A tryptophan on one of the target's strands is the landmark of this site, with several nanobody side chains gathered around its ring. The target is ADP-ribosylation/crystallin J1 from Clostridia. Every verdict on binding here comes from a prediction, as does every structure, and nothing is measured.

Target sequence: MILYRPVGSKELELIKKSNYRRFPPRLAEQPIFYPVLNEQYATEIASSWNVKYNEDHRGYVTKFEVDDQYCGQFEVHQVGGPHHKELWVPAEKLDEFNEHIIGEIHIISEFSDR

Starting nanobody (VHH): EVQLVESGGGLVQPGGSLTLSCAASGFTFSLFVMAWYRQAPGKKRELVAGVTSVGSTHYMDSVKGRFTISRDNAKNSVYLQMNSLRAEDTAVYYCAARYPGDPDHYYWGQGTLVTVSS

Co-folded model of the target and the binder:
């Protein structure tokens, strides 16, 4: 299953430290990890929200693959328009989720205010 | 100013029922993902149920078939109907709101205590 995630510079740095294999653990106030199902949705978040609200005004889109059978346990939720589709992965399952990533996490886009 | 105000918590016997309510203000309610979380003493906060702006729902496994989340956009309110309550459901229950374009930021209510005890 091909998934995307918009990330800021701090999360990207931690992804790089994992040799592009893992997303970092969630902070205490972040009980859910949200991979998204399409590049357009991830791009909307990274290019507008992350650029506006992240400390360094940058956003990135990551692309990765997860084992289809494993991903089947997570329901797809539409959170807006037809392309606003995401999975809700509990933070306590993120270590297991990372184990089912196939290959590497790829950075496919970068955005900034200018 | 964003406000989420929970109500409906209390003491109930095992097998009983409660309805939690959350009144929201300070944002365009119909655009937000609404959820109920709970936290028992010494445990981490966990997602109990969620409902998106388009009516997609999610439930944790231990509450499926017993709890129902619903929302009323006209009243800016979200509800949790809790049936067949068990001792392990004892917790502080929190209303939460998330805008889809901000996947890692939440607005939280102050919580309402649910105690399930004989």

Numbering runs sequentially along each chain, with no antibody scheme. That tryptophan is W88, and the binder's V33, L47, T52 and H58 all touch it. CDR2 follows the target loop from H77 to V79, while CDR3 reaches target Y34, Y41 and W49. Each round is compared with the parent sequence, meaning the best design up to that point, and a swap is carried forward only if it improves on it.

Round 1 is G50K in CDR2, and computed binding goes down sharply. The glycine only grazes target W88, and with lysine the binder cannot be placed reliably. Probably there is too little room beside the ring for a long, charged side chain.

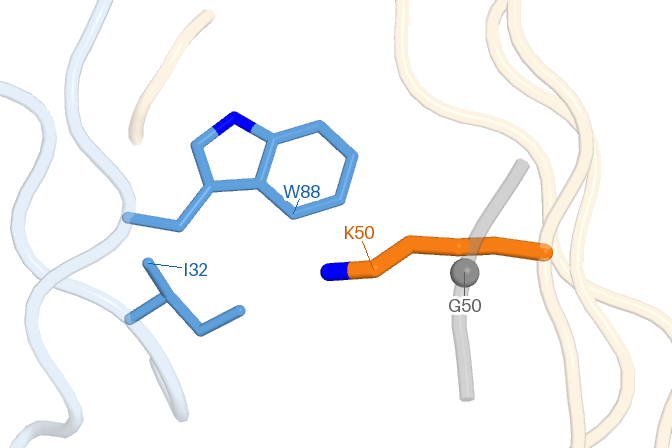
G50K beside target I32 and W88, with the old side chain gray, the new one orange and target residues blue. These views use one predicted model apiece and draw its polar contacts as dashes; the description keeps to bonds found in a majority of the models.

In round 2, T52N is strongly disfavored by the calculation. This CDR2 threonine hydrogen-bonds to the backbone of target Q78 and rests against Q78, V79 and W88. The asparagine variant gives no trustworthy model. An amide can still form hydrogen bonds, so the loss may be threonine's compact, branched shape and methyl group.

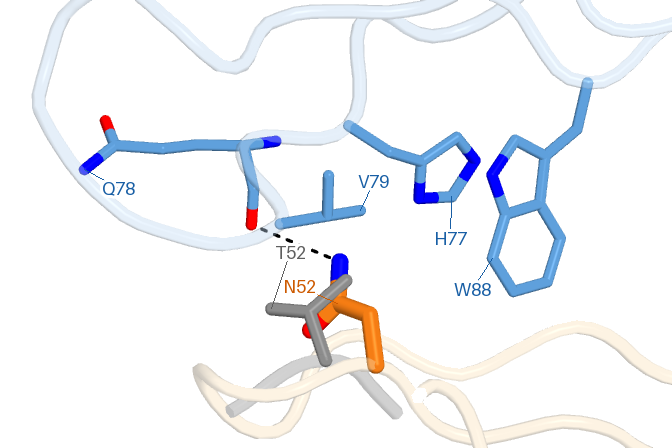
T52N with target H77, Q78, V79 and W88.

Round 3, P103D in CDR3, scores below the parent sequence. Proline lies against target Y34, whereas aspartate leaves the binding geometry uncertain. A plausible reading is that this spot prefers a nonpolar group to a carboxylate, which is costly to take out of water.

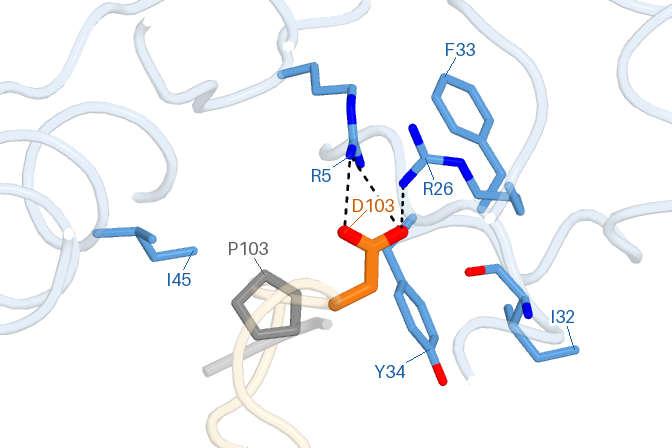
P103D among target residues including R5, R26, Y34 and I45.

R98M, in round 4, is predicted to destabilize the complex severely. This CDR3 arginine makes a salt bridge with target E86, and both leans on and hydrogen-bonds to target Y34. No dependable arrangement emerges with methionine. It keeps much of the length but has neither the charge nor the hydrogen-bond donors, which likely explains the drop.

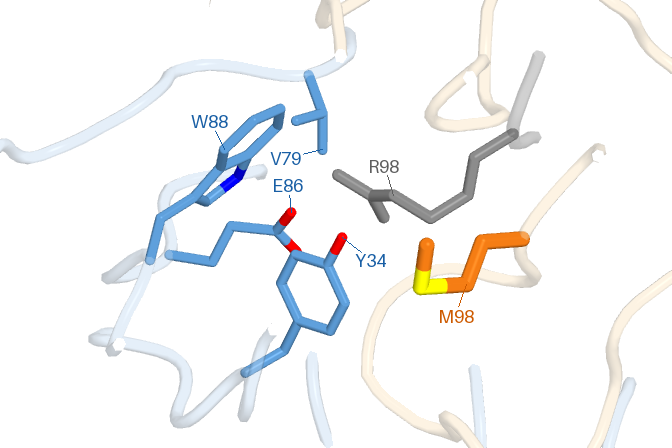
R98M with target Y34, V79, E86 and W88.

Round 5 brings G101L, and computed binding goes up by a wide margin. The CDR3 glycine hardly reaches target I45 and W49, while leucine settles against the target's helical residues Y41, E44 and W49. Elsewhere, binder H58 gains a hydrogen bond to target E75. The benefit probably comes from covering a largely nonpolar surface that glycine leaves open. L101 joins the parent sequence.

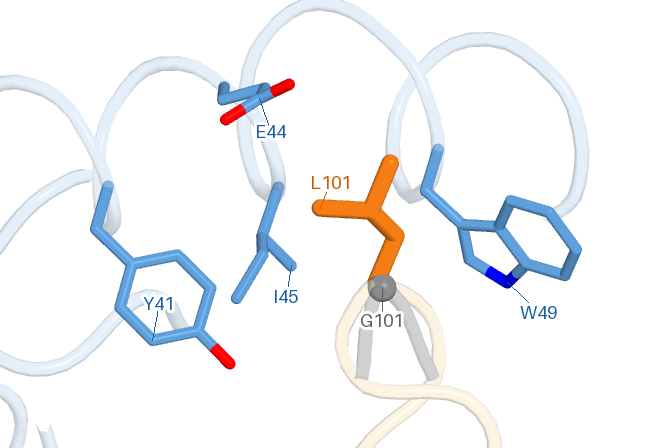
G101L facing target Y41, E44, I45 and W49.

With V33Y in round 6, the design scores far below the updated parent sequence. The CDR1 valine sits against target V79 and W88, and the tyrosine variant has no well-defined position on the target. That suggests a snug hydrophobic contact with no space for a phenol ring.

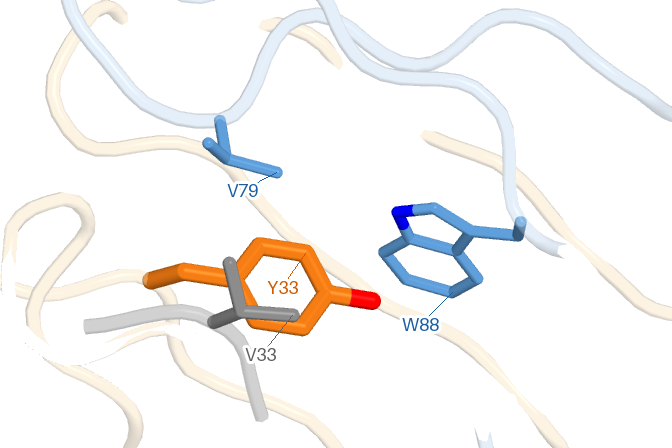
V33Y next to target V79 and W88.

Round 7, D104E in CDR3, leaves computed binding about the same. Either acid forms salt bridges with target R5 and R26. Glutamate avoids aspartate's closeness to the like charge of target E11, but gives up the contact with target Q30, and binder P103 loses touch with target Y34. These changes may cancel, or simply matter less than the salt bridges. D104 stays.

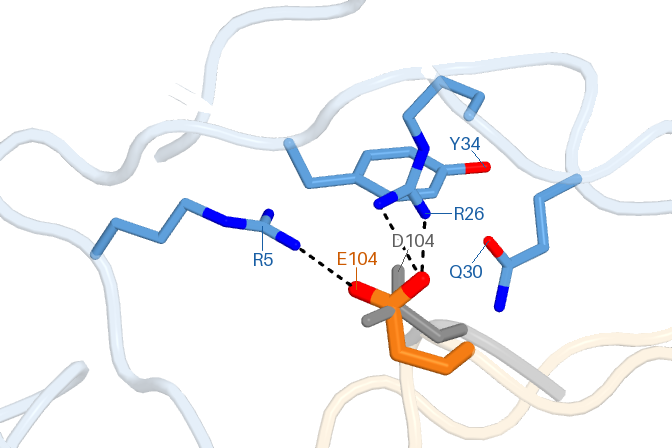
D104E with target R5, R26, Q30 and Y34.

In round 8, S56T is disfavored by the calculation. The CDR2 serine hydrogen-bonds to target H77. Threonine merely brushes target Q78, and binder T52 no longer rests against that residue. The lost bond could contribute, but so could the added branch disturbing a neighbor, and this swap cannot separate the two.

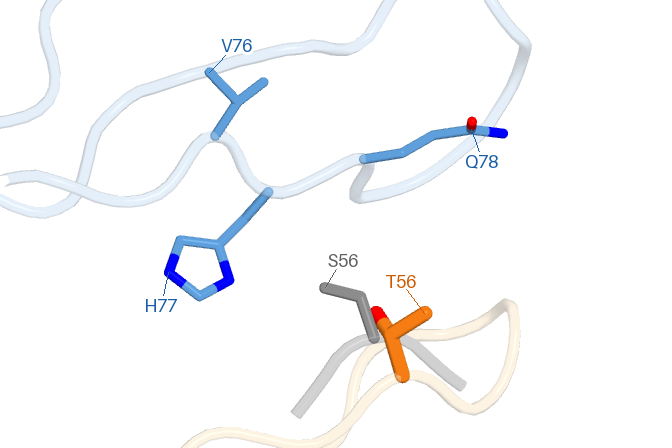
S56T alongside target V76, H77 and Q78.

Round 9 tries R98G, which sends computed binding steeply down. Glycine has nothing to replace arginine's links to target Y34 and E86, and the complex cannot be modelled with confidence. Since methionine also fares badly, the inference is that this position needs arginine's polar, charged tip as well as its reach.

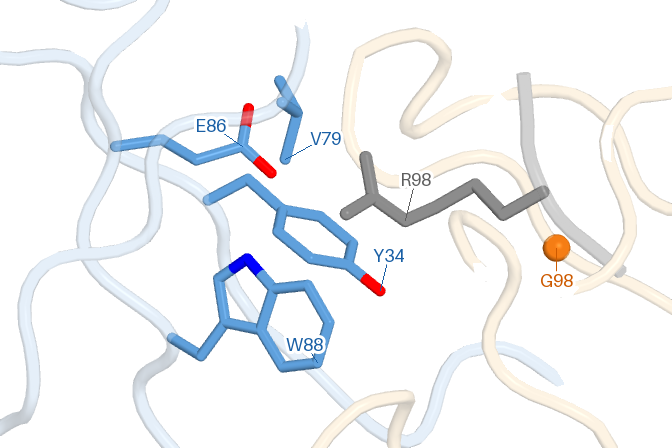
R98G with target Y34, V79, E86 and W88.

D102N, the swap in round 10, scores about level with the parent sequence. Both side chains touch target W49 and hydrogen-bond to it, so the charge on this CDR3 residue looks dispensable. The bond from binder H58 to target E75 and the contact of binder Y99 with W49 disappear at no evident cost. D102 is retained.

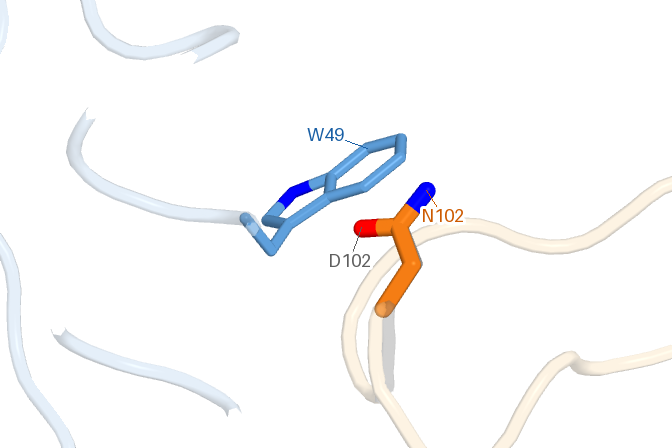
D102N beside target W49.

Round 11 is P103L, predicted to stabilize the complex substantially. In the current parent sequence, proline touches target Y34 and I45. Leucine keeps both and extends to target P6. Binder L101 also picks up target I45, and binder D104 trades its packing against target Q30 for a backbone hydrogen bond, although binder D102 loses its hydrogen bond to target W49. Leucine seems to fill a hydrophobic recess more completely, which also fits the poor showing of aspartate here. L103 is carried forward with L101.

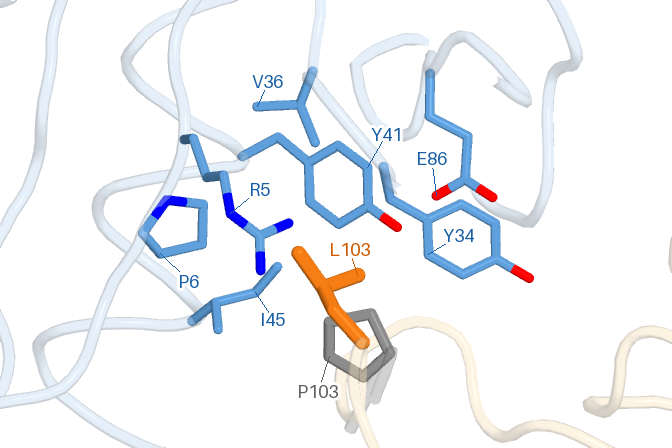
P103L surrounded by target residues including P6, Y34, V36 and I45.

In round 12, L103W scores far below this new parent sequence. Tryptophan retains leucine's contacts with target P6, Y34 and I45 and adds V36, Y41 and W49, while binder D102 gains a backbone hydrogen bond to W49. However, the hydrogen bonds from binder R98 to Y34 and from the binder's P100 backbone to Y41 are lost, as is binder Y99's contact with W49. The ring apparently overfills the recess and displaces the rest of CDR3, so touching more residues need not mean a better fit.

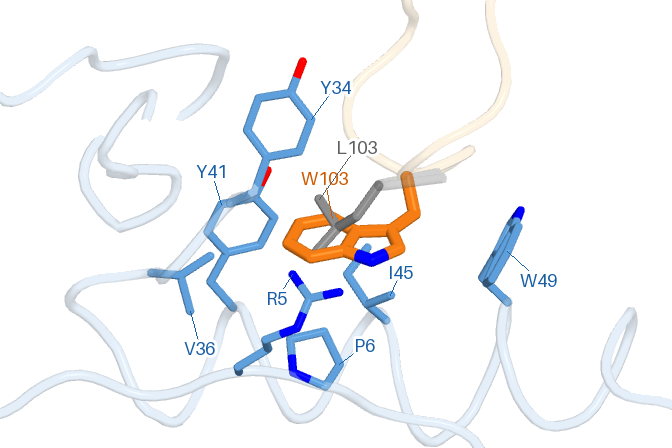
L103W amid target residues including P6, Y34, Y41, I45 and W49.

Round 13 makes the CDR2 swap H58R, and computed binding goes down. Histidine and arginine both lie against target H77 and W88, so the contacts don't explain the difference.

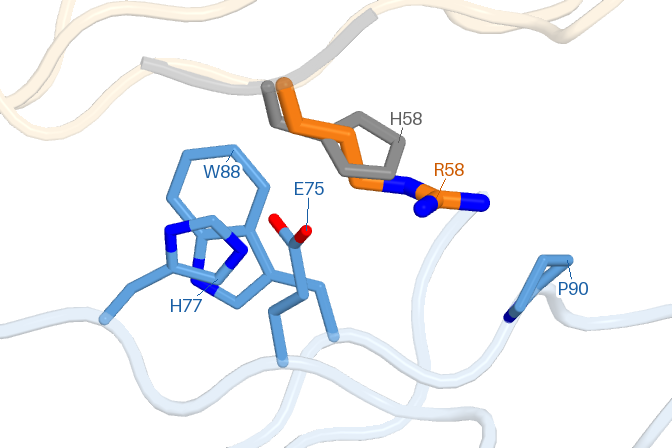
H58R with target E75, H77, W88 and P90.

S56H in round 14 is neither favored nor disfavored by the calculation. Histidine gives up serine's hydrogen bond to target H77 and only skims Q78. That bond therefore looks optional, and threonine's penalty more likely reflects its branching and the disturbance of binder T52. Serine remains.

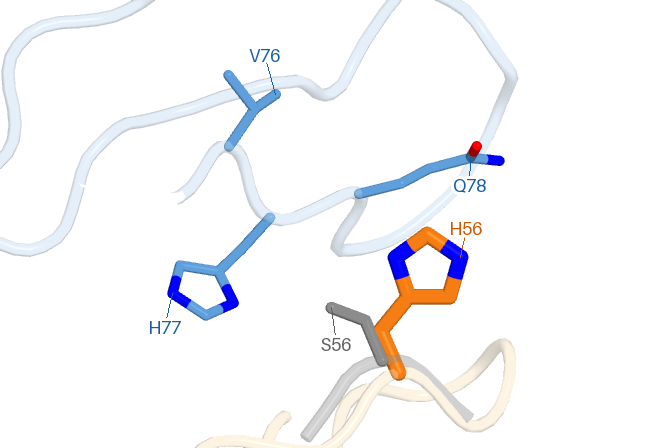
S56H near target V76, H77 and Q78.

Round 15, Y106N in CDR3, scores above the parent sequence. Tyrosine lies against target P31 and Y34 and hydrogen-bonds to Y34, whereas asparagine makes only glancing contact with target E29 and P31. The contacts don't account for the gain. A smaller residue might let the loop settle more comfortably, but that is speculation. N106 enters the parent sequence.

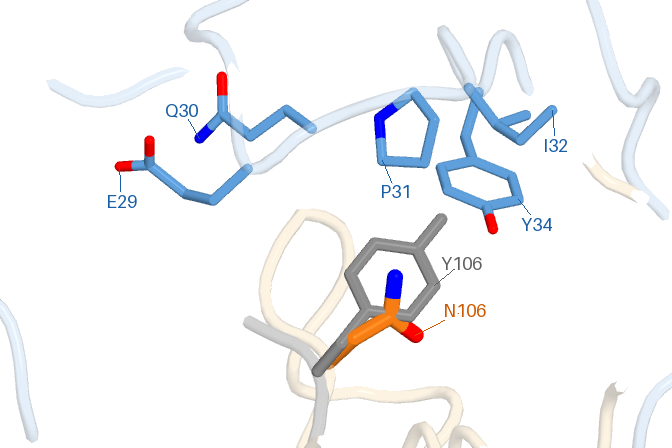
Y106N with target E29, Q30, P31, I32 and Y34.

For L31F in round 16, computed binding is essentially unchanged. The CDR1 leucine scarcely meets target V79, and phenylalanine finds no lasting partner. Binder L103 gains a backbone hydrogen bond to target R26, while binder S56 loses its bond to target H77. The position appears peripheral, and leucine is kept.

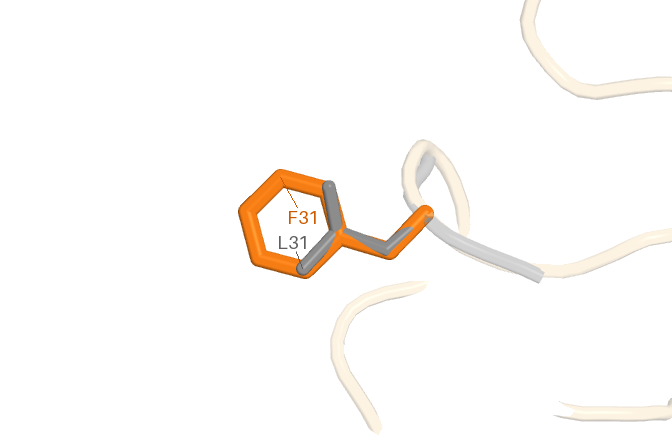
L31F, with no target residue close enough to be drawn.

Round 17 introduces P100I, which is predicted neither to stabilize nor to destabilize the complex. Isoleucine preserves this CDR3 residue's backbone hydrogen bond to target Y41 and its contact with V79, and also reaches target H84. Binder L103 gains the backbone bond to target R26, but binder S53 loses its bond to the V79 backbone. Proline stays, though its ring seems unnecessary.

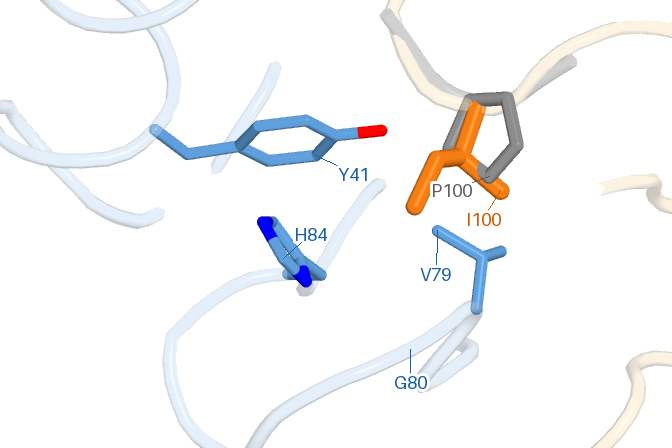
P100I with target Y41, V79, G80 and H84.

In round 18, V54G scores on a par with the parent sequence. The CDR2 valine touches target Q78, and glycine makes no persistent contact. Binder T52 loses its packing and hydrogen bond with Q78, binder S53 loses its bond to the target V79 backbone, and binder L103 gains the backbone bond to target R26. Either that gain compensates or this edge of the interface contributes little. The swap is not kept.

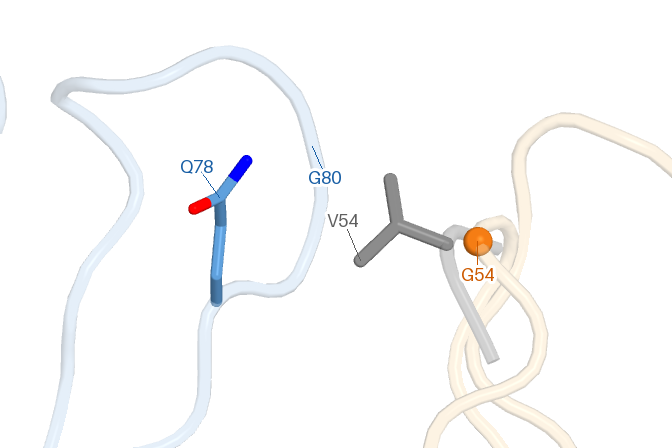
V54G near target Q78 and G80.

Round 19 repeats D102N, now with L103 and N106 present, and computed binding holds steady. Here aspartate touches target W49 without a hydrogen bond. Asparagine keeps the contact and restores the bond, to no clear advantage, so D102 stays.

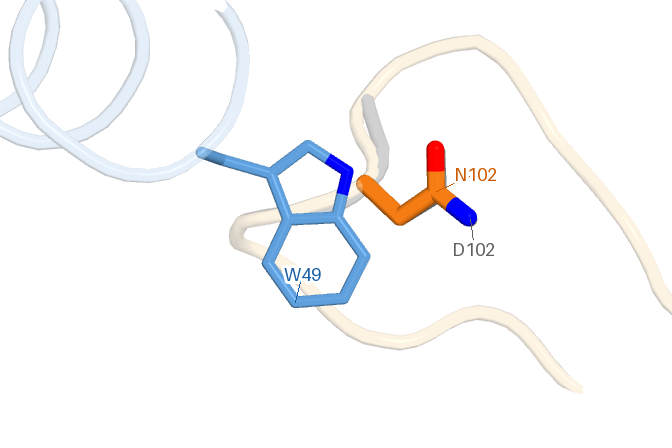
D102N next to target W49.

The best design overall is G101L+P103L+Y106N, which scores far above the start and has a confidently predicted interface.

Final sequence: EVQLVESGGGLVQPGGSLTLSCAASGFTFSLFVMAWYRQAPGKKRELVAGVTSVGSTHYMDSVKGRFTISRDNAKNSVYLQMNSLRAEDTAVYYCAARYPLDLDHNYWGQGTLVTVSS

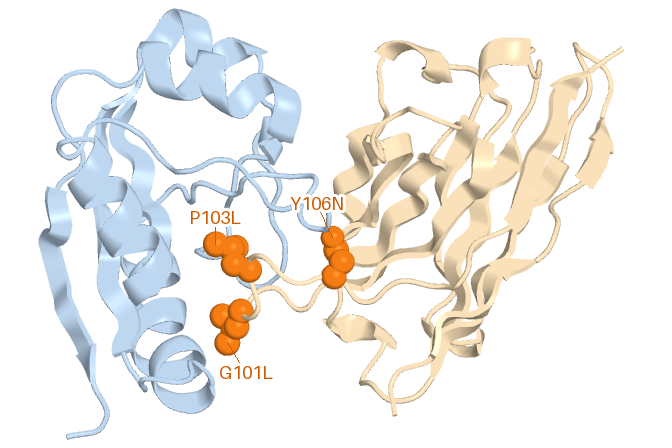
The whole final complex, with the target pale blue, the binder pale orange and side chains that differ from the start as orange spheres.

For this target, the predictions favor a CDR3 with medium-sized hydrophobic side chains at two positions: leucine at 101 against target E44, I45 and W49, and leucine at 103 against target P6, Y34 and I45. They favor arginine at 98 to engage target E86 and Y34, and accept either acid at 104 opposite target R5 and R26. Around target V79 and W88, they prefer the binder's compact V33, G50 and T52, along with histidine over arginine at 58. Asparagine is favored over tyrosine at 106, for unclear reasons, while binder positions 31, 54, 100 and 102 tolerate the swaps tried.

The predictions argue against adding bulk at binder positions 33 or 50, stripping the charge from 98, and putting asparagine at 52 or threonine at 56. At 103 they disfavor both an acid and an oversized ring, preferring a nonpolar side chain that fills the space while leaving the hydrogen bonds of binder R98 and P100 intact.